# Side-chain swaps in a minibinder for a HicA family toxin

The target was a HicA family toxin from a type II toxin-antitoxin system of the Aphanothecaceae, although the sequence used may represent only one domain. Its binding site took in a loop, neighbouring strands and a helical surface, with both nonpolar and charged side chains on offer. The binder was a 93-residue minibinder.

Target sequence: MNYPKIRYRELEKVILSLNFISLSTEGTQKVFEHPSGALIILPDYSENQEVSPTHIAAIARILDEFNIMNKLDFETFLENSLSFSTK

Starting binder: SKNPNQIAMGFKVKVLDKNGKDLDKEAFVSIKIDKDRPLIAAIAAVDEEHTVSVIGPYDPNADTTTVGTEKDGLSVEVEIDKKGNVDIEVKLD

In silico complex, binder last:
């Protein structure tokens, strides 16, 4: 898989658009949970920090395993989310 | 806000081969404990091709809770005790 470069603020929007909810936790990790039970856990990225491709791949695997979105569709979804749909 | 029943931790962990030799790589390991359900989740990521995740029961009454998994040659094992001490092993075959 060849994922686009993405900053944390953009990835967070993508995660929330897939019906994940941000959880309040003890500690510094960012935690998101989907109604299916899927969990995404990320380091405490700053908003402008580029997300490691390793974490993008982990997210893609979780989405596929919980039948939220397959890996190929996720790559396309990220690309579309990073570009503006013109009006 | 913070919820003391929901604990999330992150660790950088040395990656070992199947014989215990240091591969001079690091994994990021994320652990989430939910005391209410109860469950423990672990995610280990080494590179774009090697990630694993697991969710298992968390037993607050046991001396230790262990969760682990393996996929595509990458394995993670997490052990946590009643005091909150965490022991993590990551192997890549």
């Amino acid at each position: 898989m060849n994922y686009p470069k993405i900053r944390y603020r953009e990835l967070e929007k993508v995660i929330l658009s897939l019906n994940f909810i941000s959880l309040s936790t003890e500690g510094t990790q960012k935690v998101f949970e989907h109604p299916s039970g899927a969990l995404i856990i990320l380091p405490d990225y700053s908003e402008n920090q580029e997300v490691s491709p390793t974490h993008i791949a982990a997210i893609a695997r979780i989405l596929d395993e919980f039948n939220i979105m397959n890996k190929l569709d996720f790559e396309t979804f990220l690309e579309n989310s990073l570009s503006f749909s013109t009006k | 806000s913070k919820n003391p029943n929901q604990i999330a931790m992150g660790f950088k962990v040395k990656v070992l081969d199947k014989n215990g030799k240091d591969l001079d790589k690091e994994a990021f390991v994320s652990i989430k404990i939910d005391k209410d359900r109860p469950l423990i989740a672990a995610i280990a990521a080494v590179d774009e091709e090697h990630t694993v995740s697991v969710i298992g029961p968390y037993d607050p009454n046991a001396d230790t809770t262990t969760v682990g998994t393996e996929k595509d040659g990458l394995s993670v094992e997490v052990e946590i005790d009643k005091k909150g001490n965490v022991d993590i092993e990551v192997k890549l075959d």

In the starting model, the binder's N-terminus and first strand lay along the target's loop from Ser24 to Gln29. Its second and third strands met the target's Val31, Ile41 and Pro43, while its fourth and fifth reached the helical surface around Ala58 and Arg61.

Nothing here was made or assayed, so every structure and every effect on binding is a prediction. Each mutant carried one swap and was compared with the template, meaning the best design up to that point.

## 1. Lysine 2 to methionine

Changing the binder's lysine 2 to methionine made the modelled interaction much weaker. Lys2, in the N-terminal loop, had rested against the target's Glu26, and the mutant could not be placed on the target with confidence. Methionine is long and flexible like lysine but uncharged, so an attraction to the glutamate may have been lost.

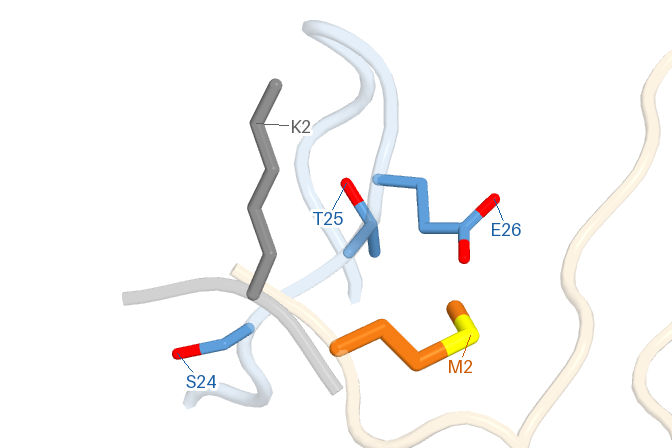
Lysine 2 to methionine beside the target's Ser24, Thr25 and Glu26, with the old side chain in gray, the new one in orange and target residues in blue. Throughout, dashed lines are the polar contacts of just the one model drawn; a bond that most other predictions lack is treated as absent in the text.

## 2. Alanine 8 to proline

The swap of alanine 8 to proline greatly weakened the modelled interaction. In the binder's first strand, Ala8 had touched the target's Thr25 and Gln29 and shared a backbone hydrogen bond with Glu26. No reliable binding geometry emerged for the mutant. Proline lacks an amide hydrogen and restricts the backbone, which probably disrupted the pairing between the chains.

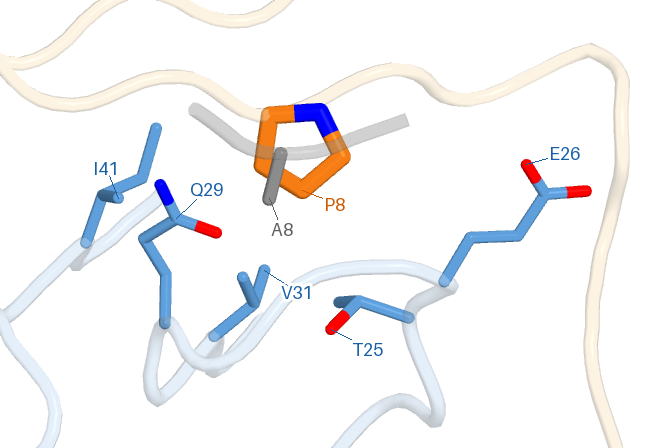
Alanine 8 to proline, with the target's Thr25, Glu26, Gln29, Val31 and Ile41.

## 3. Serine 30 to glutamine

With serine 30 changed to glutamine, the modelled interaction was weaker. Ser30, in the binder's second strand, had sat against the target's Ile41, whereas the mutant's placement was uncertain. A longer polar side chain may have been hard to fit beside that nonpolar residue.

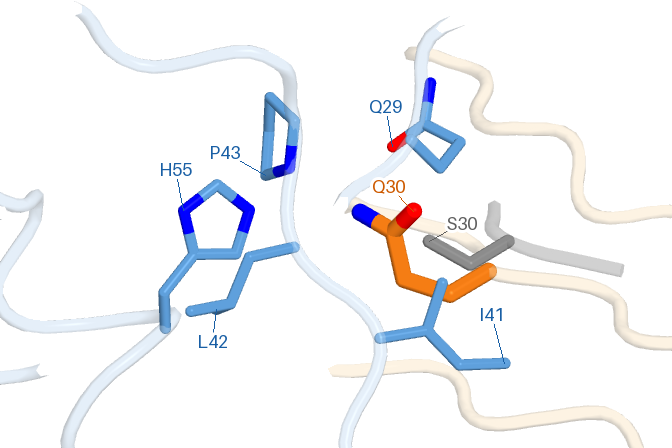
Serine 30 to glutamine near the target's Gln29, Ile41, Pro43 and His55.

## 4. Valine 52 to alanine

Trimming valine 52 to alanine strengthened the modelled interaction. Val52, in the binder's fourth strand, had made no consistent contact with the target, and Ala52 only grazed the target's Arg61. Elsewhere, the binder's Ile43 gained a contact with the target's Ile62, while the binder's Lys71 stopped leaning on Arg61. The smaller side chain may have let the sheet settle differently against the helix. This mutant became the template.

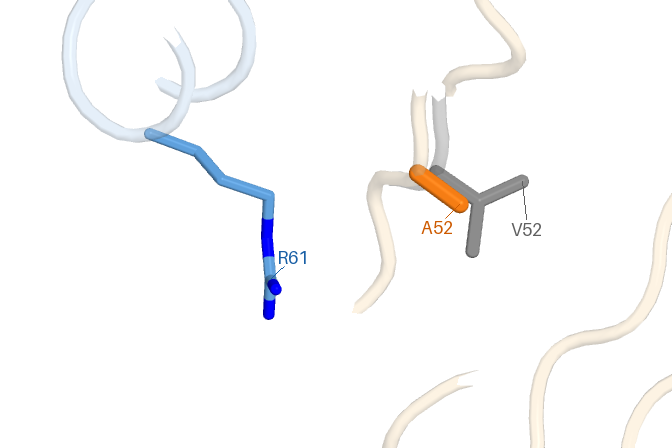
Valine 52 to alanine, with the target's Arg61.

## 5. Lysine 2 to phenylalanine

A much weaker modelled interaction followed the swap of lysine 2 to phenylalanine. In the template, Lys2 lay against the target's Glu26 and made a backbone hydrogen bond to Ser24, but the mutant had no dependable docked position. Both a flexible and an aromatic nonpolar replacement had now fared badly, suggesting that lysine's charge mattered beside this acidic residue.

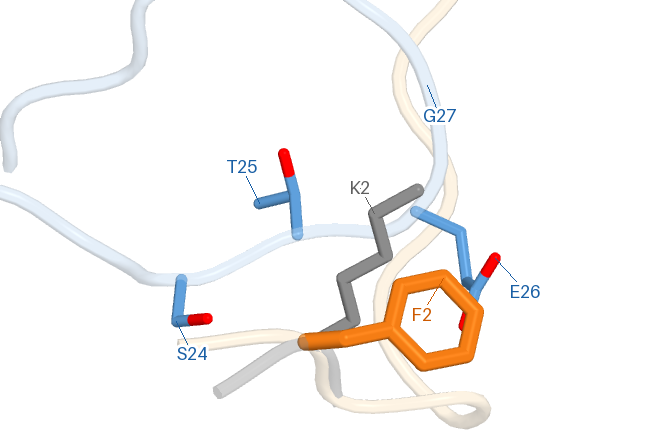
Lysine 2 to phenylalanine, with the mutant laid onto the template's pose beside the target's Ser24, Thr25, Glu26 and Gly27.

## 6. Arginine 37 to tyrosine

When arginine 37 was changed to tyrosine, the modelled interaction weakened sharply. Arg37 had reached from a binder loop to form a salt bridge with the target's Glu33. Tyrosine can donate a hydrogen bond but cannot supply the positive charge, a likely reason why the model no longer settled on a clear arrangement of the two proteins.

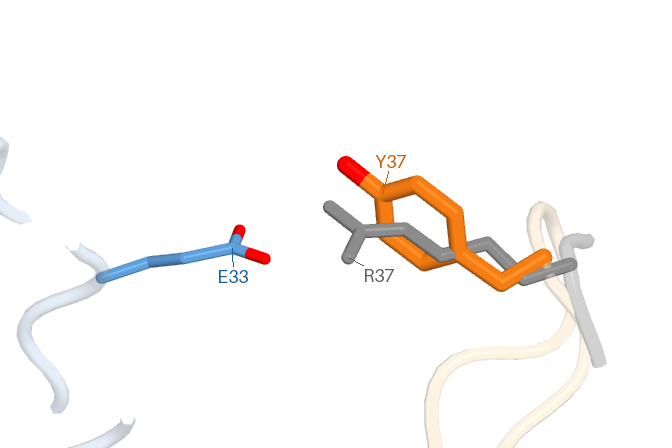
Asparagine-free text aside, arginine 37 to tyrosine is shown with the mutant laid onto the template's pose beside the target's Glu33.

## 7. Asparagine 3 to arginine

Swapping asparagine 3 to arginine gave a weaker modelled interaction. Asn3, in the binder's N-terminal loop, had brushed the target's Ser24, Thr25 and Glu26. Arg3 kept only a faint contact with Glu26, and the neighbouring Lys2 lost its hold on that residue. Extra positive charge was therefore not enough, perhaps because the long side chain unsettled the loop.

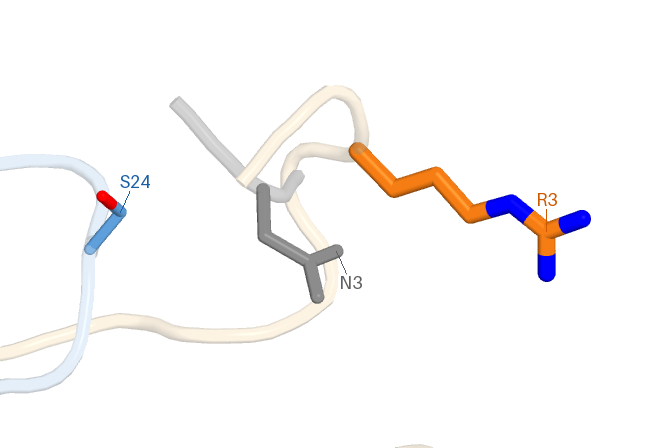
Asparagine 3 to arginine, with the target's Ser24.

## 8. Alanine 44 to valine

The modelled interaction grew stronger when alanine 44 was changed to valine. Neither residue, in the binder's third strand, made a lasting contact with the target, so the contacts did not explain the gain. Valine generally suits a strand better than alanine and may have steadied the sheet. The swap was carried into the template.

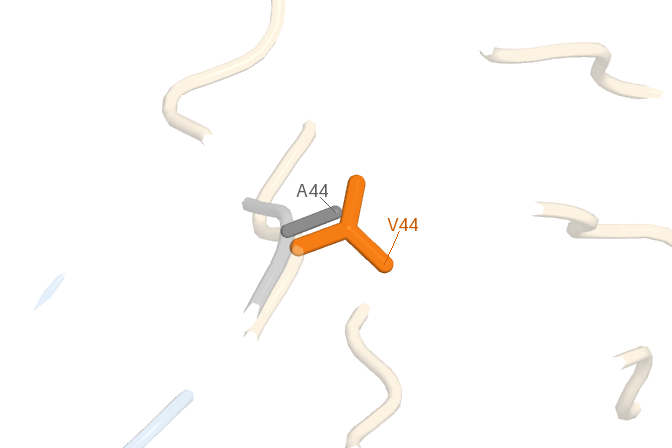
Alanine 44 to valine, with no target residue near enough to be drawn.

## 9. Lysine 32 to phenylalanine

Changing lysine 32 to phenylalanine made the modelled interaction much stronger. From the binder's second strand, Lys32 had lain against the target's Val31 and Ile41. Phe32 kept those contacts and extended them to Leu23, Thr25 and Leu39, while the binder's Asn3 gained a backbone hydrogen bond with the target's Ser24.

This largely hydrophobic patch offered no partner for lysine's charge, and an aromatic ring probably covered it more fully at a lower cost in desolvation. The contrast with position 2 showed how much the same swap depended on its surroundings. The mutant took over as the template.

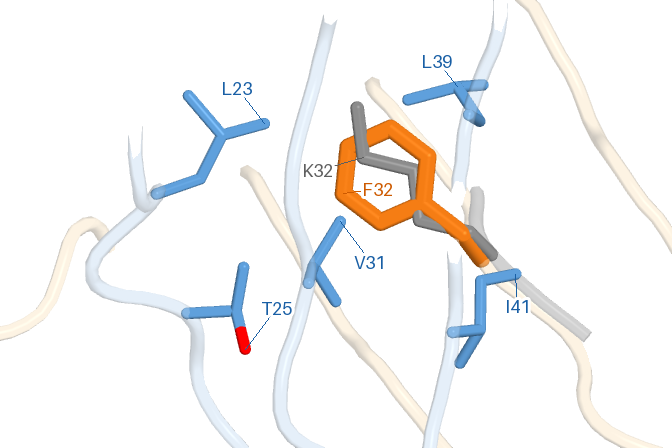
Lysine 32 to phenylalanine among the target's Leu23, Thr25, Val31, Leu39 and Ile41.

## 10. Proline 60 to alanine

The swap of proline 60 to alanine left the modelled interaction essentially unchanged. This binder loop position had no regular contact with the target before or after, and proline's rigidity appeared to matter little there. The template kept Pro60.

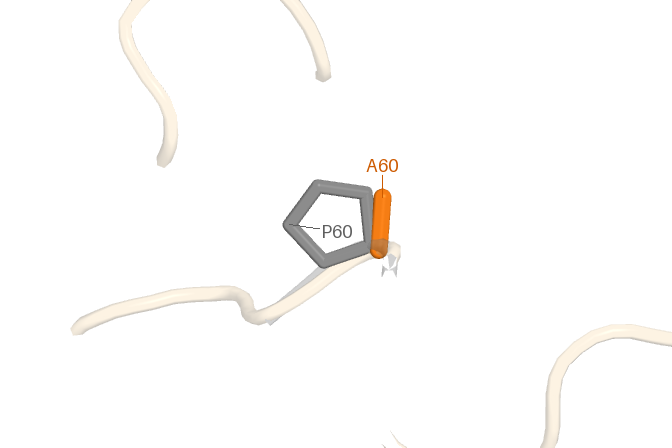
Proline 60 to alanine, with no target residue close enough to appear.

## 11. Glycine 10 to tryptophan

Replacing glycine 10 with tryptophan left the modelled interaction far weaker. Gly10, in the binder's first strand, had only skimmed the target's Gln29. Trp10 pressed against it, and the binder's Met9 gained a backbone hydrogen bond to the same residue. These added contacts did not account for the loss, though the bulky ring may have strained the strand or fitted poorly against a polar loop.

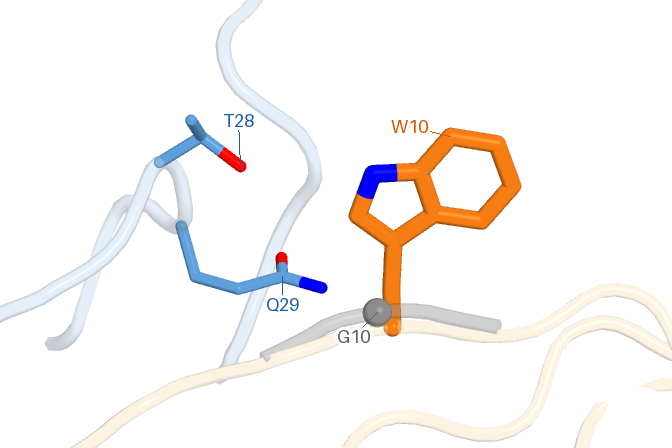
Glycine 10 to tryptophan beside the target's Thr28 and Gln29.

## 12. Phenylalanine 28 to glutamate

With phenylalanine 28 changed to glutamate, the modelled interaction became stronger. In the template, Phe28 of the binder's second strand rested on the target's His55, and Glu28 formed a hydrogen bond with that histidine instead. A carboxylate is a good acceptor for an imidazole NH, so a specific polar contact seemed to suit this spot better than a nonpolar ring. Glu28 was kept in the new template.

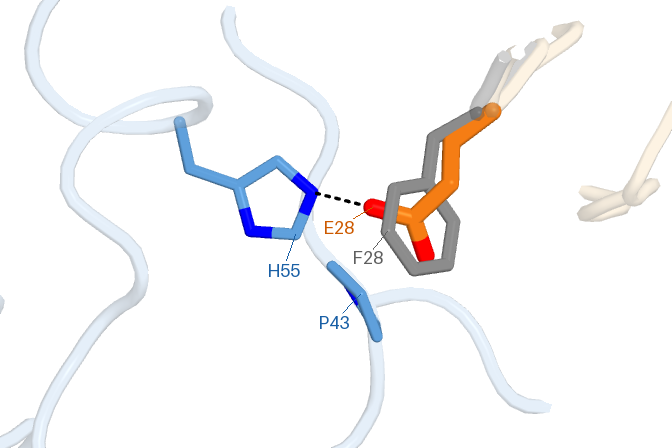
Phenylalanine 28 to glutamate, with the target's Pro43 and His55.

## 13. Glycine 10 to tryptophan

On the template carrying Glu28, the swap of glycine 10 to tryptophan weakened the modelled interaction. Trp10 again turned a glancing contact with the target's Gln29 into a fuller one, and the binder's Lys71 no longer sat near the like charge of the target's Arg61. Neither change would ordinarily be harmful. A loss on both templates suggested that tryptophan itself was poorly accommodated here.

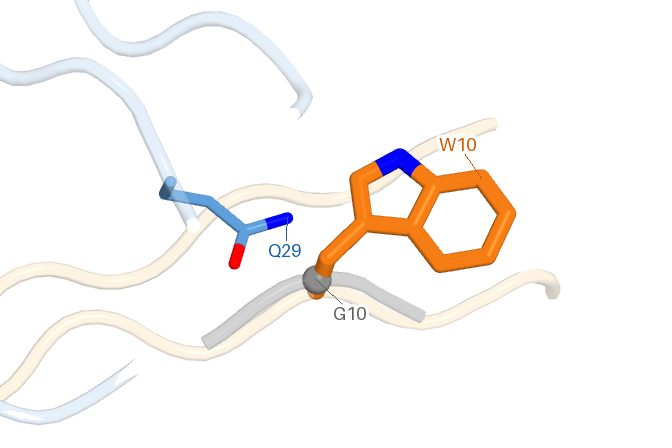
Glycine 10 to tryptophan, with the target's Gln29.

## 14. Glutamate 48 to lysine

Changing glutamate 48 to lysine made no appreciable difference to the modelled interaction. Glu48, in a binder loop, had touched the target's Pro53 and Ala57, and Lys48 retained only the contact with Pro53. Both partners were uncharged, which may explain why reversing the charge was tolerated. The swap was not adopted.

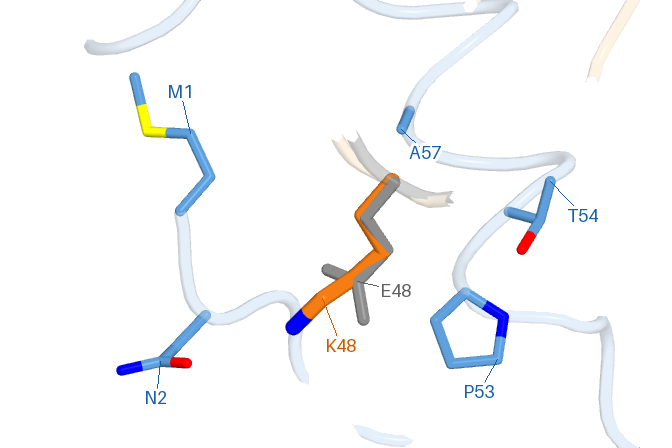
Glutamate 48 to lysine near the target's Pro53, Thr54 and Ala57.

## 15. Isoleucine 31 to methionine

The modelled interaction got weaker with the swap of isoleucine 31 to methionine. Both residues, in the binder's second strand, made only marginal contact with the target's Ile41, and the binder's Ser30 gained a hydrogen bond to the target's Gln29. The contacts offered no clear cause, but losing a branched, strand-favoring residue may have loosened the support for Phe32 next door.

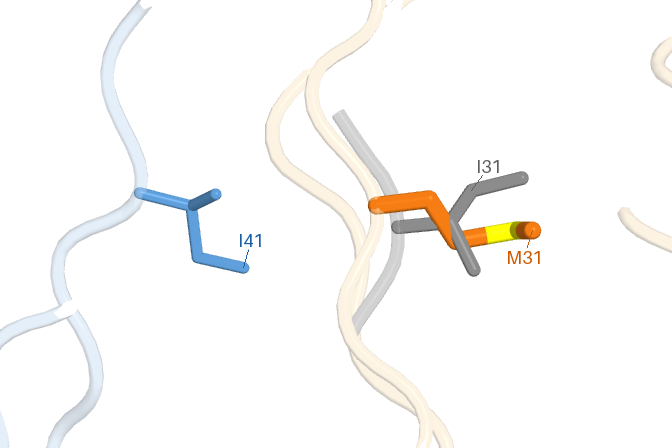
Isoleucine 31 to methionine, with the target's Ile41.

## 16. Methionine 9 to glutamine

After methionine 9 was changed to glutamine, the modelled interaction stayed about as strong as before. Met9, in the binder's first strand, had grazed the target's Gln29, and Gln9 also brushed Gly27 and Thr28. The binder's Ala8 gained backbone hydrogen bonds with the target's Thr28 and Gln29, and its Ser30 gained a hydrogen bond to Gln29. Such bonds may merely have replaced bonds to water. The template kept Met9.

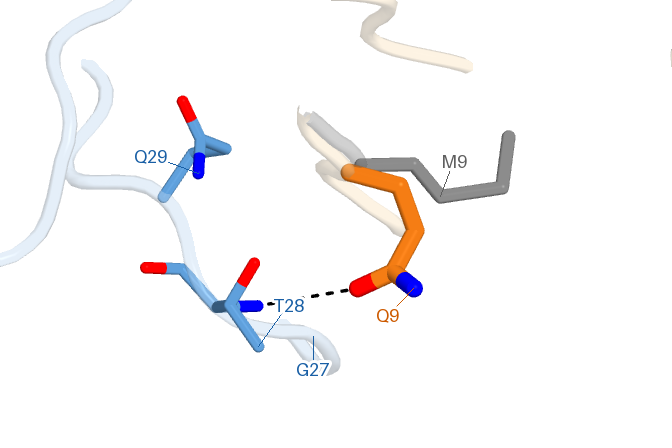
Methionine 9 to glutamine beside the target's Gly27, Thr28 and Gln29.

## The final design and what the target wanted

The best design was mutant 12, which combined valine 52 to alanine, alanine 44 to valine, lysine 32 to phenylalanine and phenylalanine 28 to glutamate. Its modelled interaction was much stronger than that of the starting binder, and its interface was predicted with confidence.

Final binder: SKNPNQIAMGFKVKVLDKNGKDLDKEAEVSIFIDKDRPLIAAIVAVDEEHTASVIGPYDPNADTTTVGTEKDGLSVEVEIDKKGNVDIEVKLD

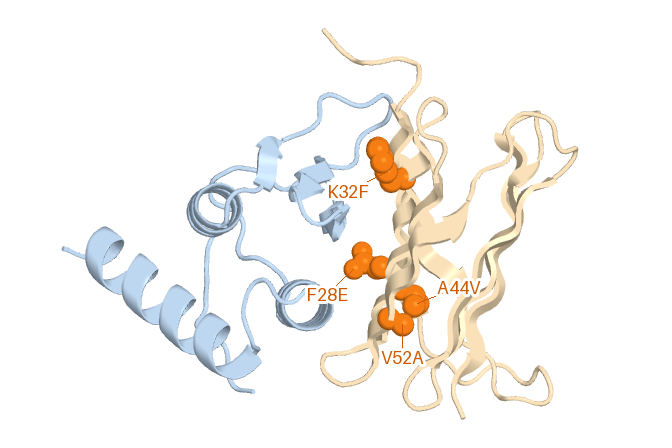
The whole final complex, with the target in pale blue, the binder in pale orange and the side chains that differ from the start as orange spheres.

The predictions favored a hydrophobic center, with the binder's Phe32 covering the target's Leu23, Thr25, Val31, Leu39 and Ile41. The binder's Ile43, Ser53 and Ile55 extended this contact across the target's Leu39, Ile40, Ile41 and Ile62, although those binder positions were never varied. Away from direct packing, the predictions preferred alanine at binder position 52 and branched residues at 31 and 44.

Around that center, they favored matched polar partners: Lys2 beside the target's Glu26, Arg37 paired with Glu33, and Glu28 bonded to His55. The binder's Asn3, Gln6 and Ala8 made backbone bonds to the target's Ser24 and Glu26, while its Thr51 and Asp72, also never varied, held the target's Arg61.

The swaps predicted to be worth avoiding were those that removed the positive charge at binder position 2 or 37, put proline at 8, or placed larger side chains at 3, 10 or 30.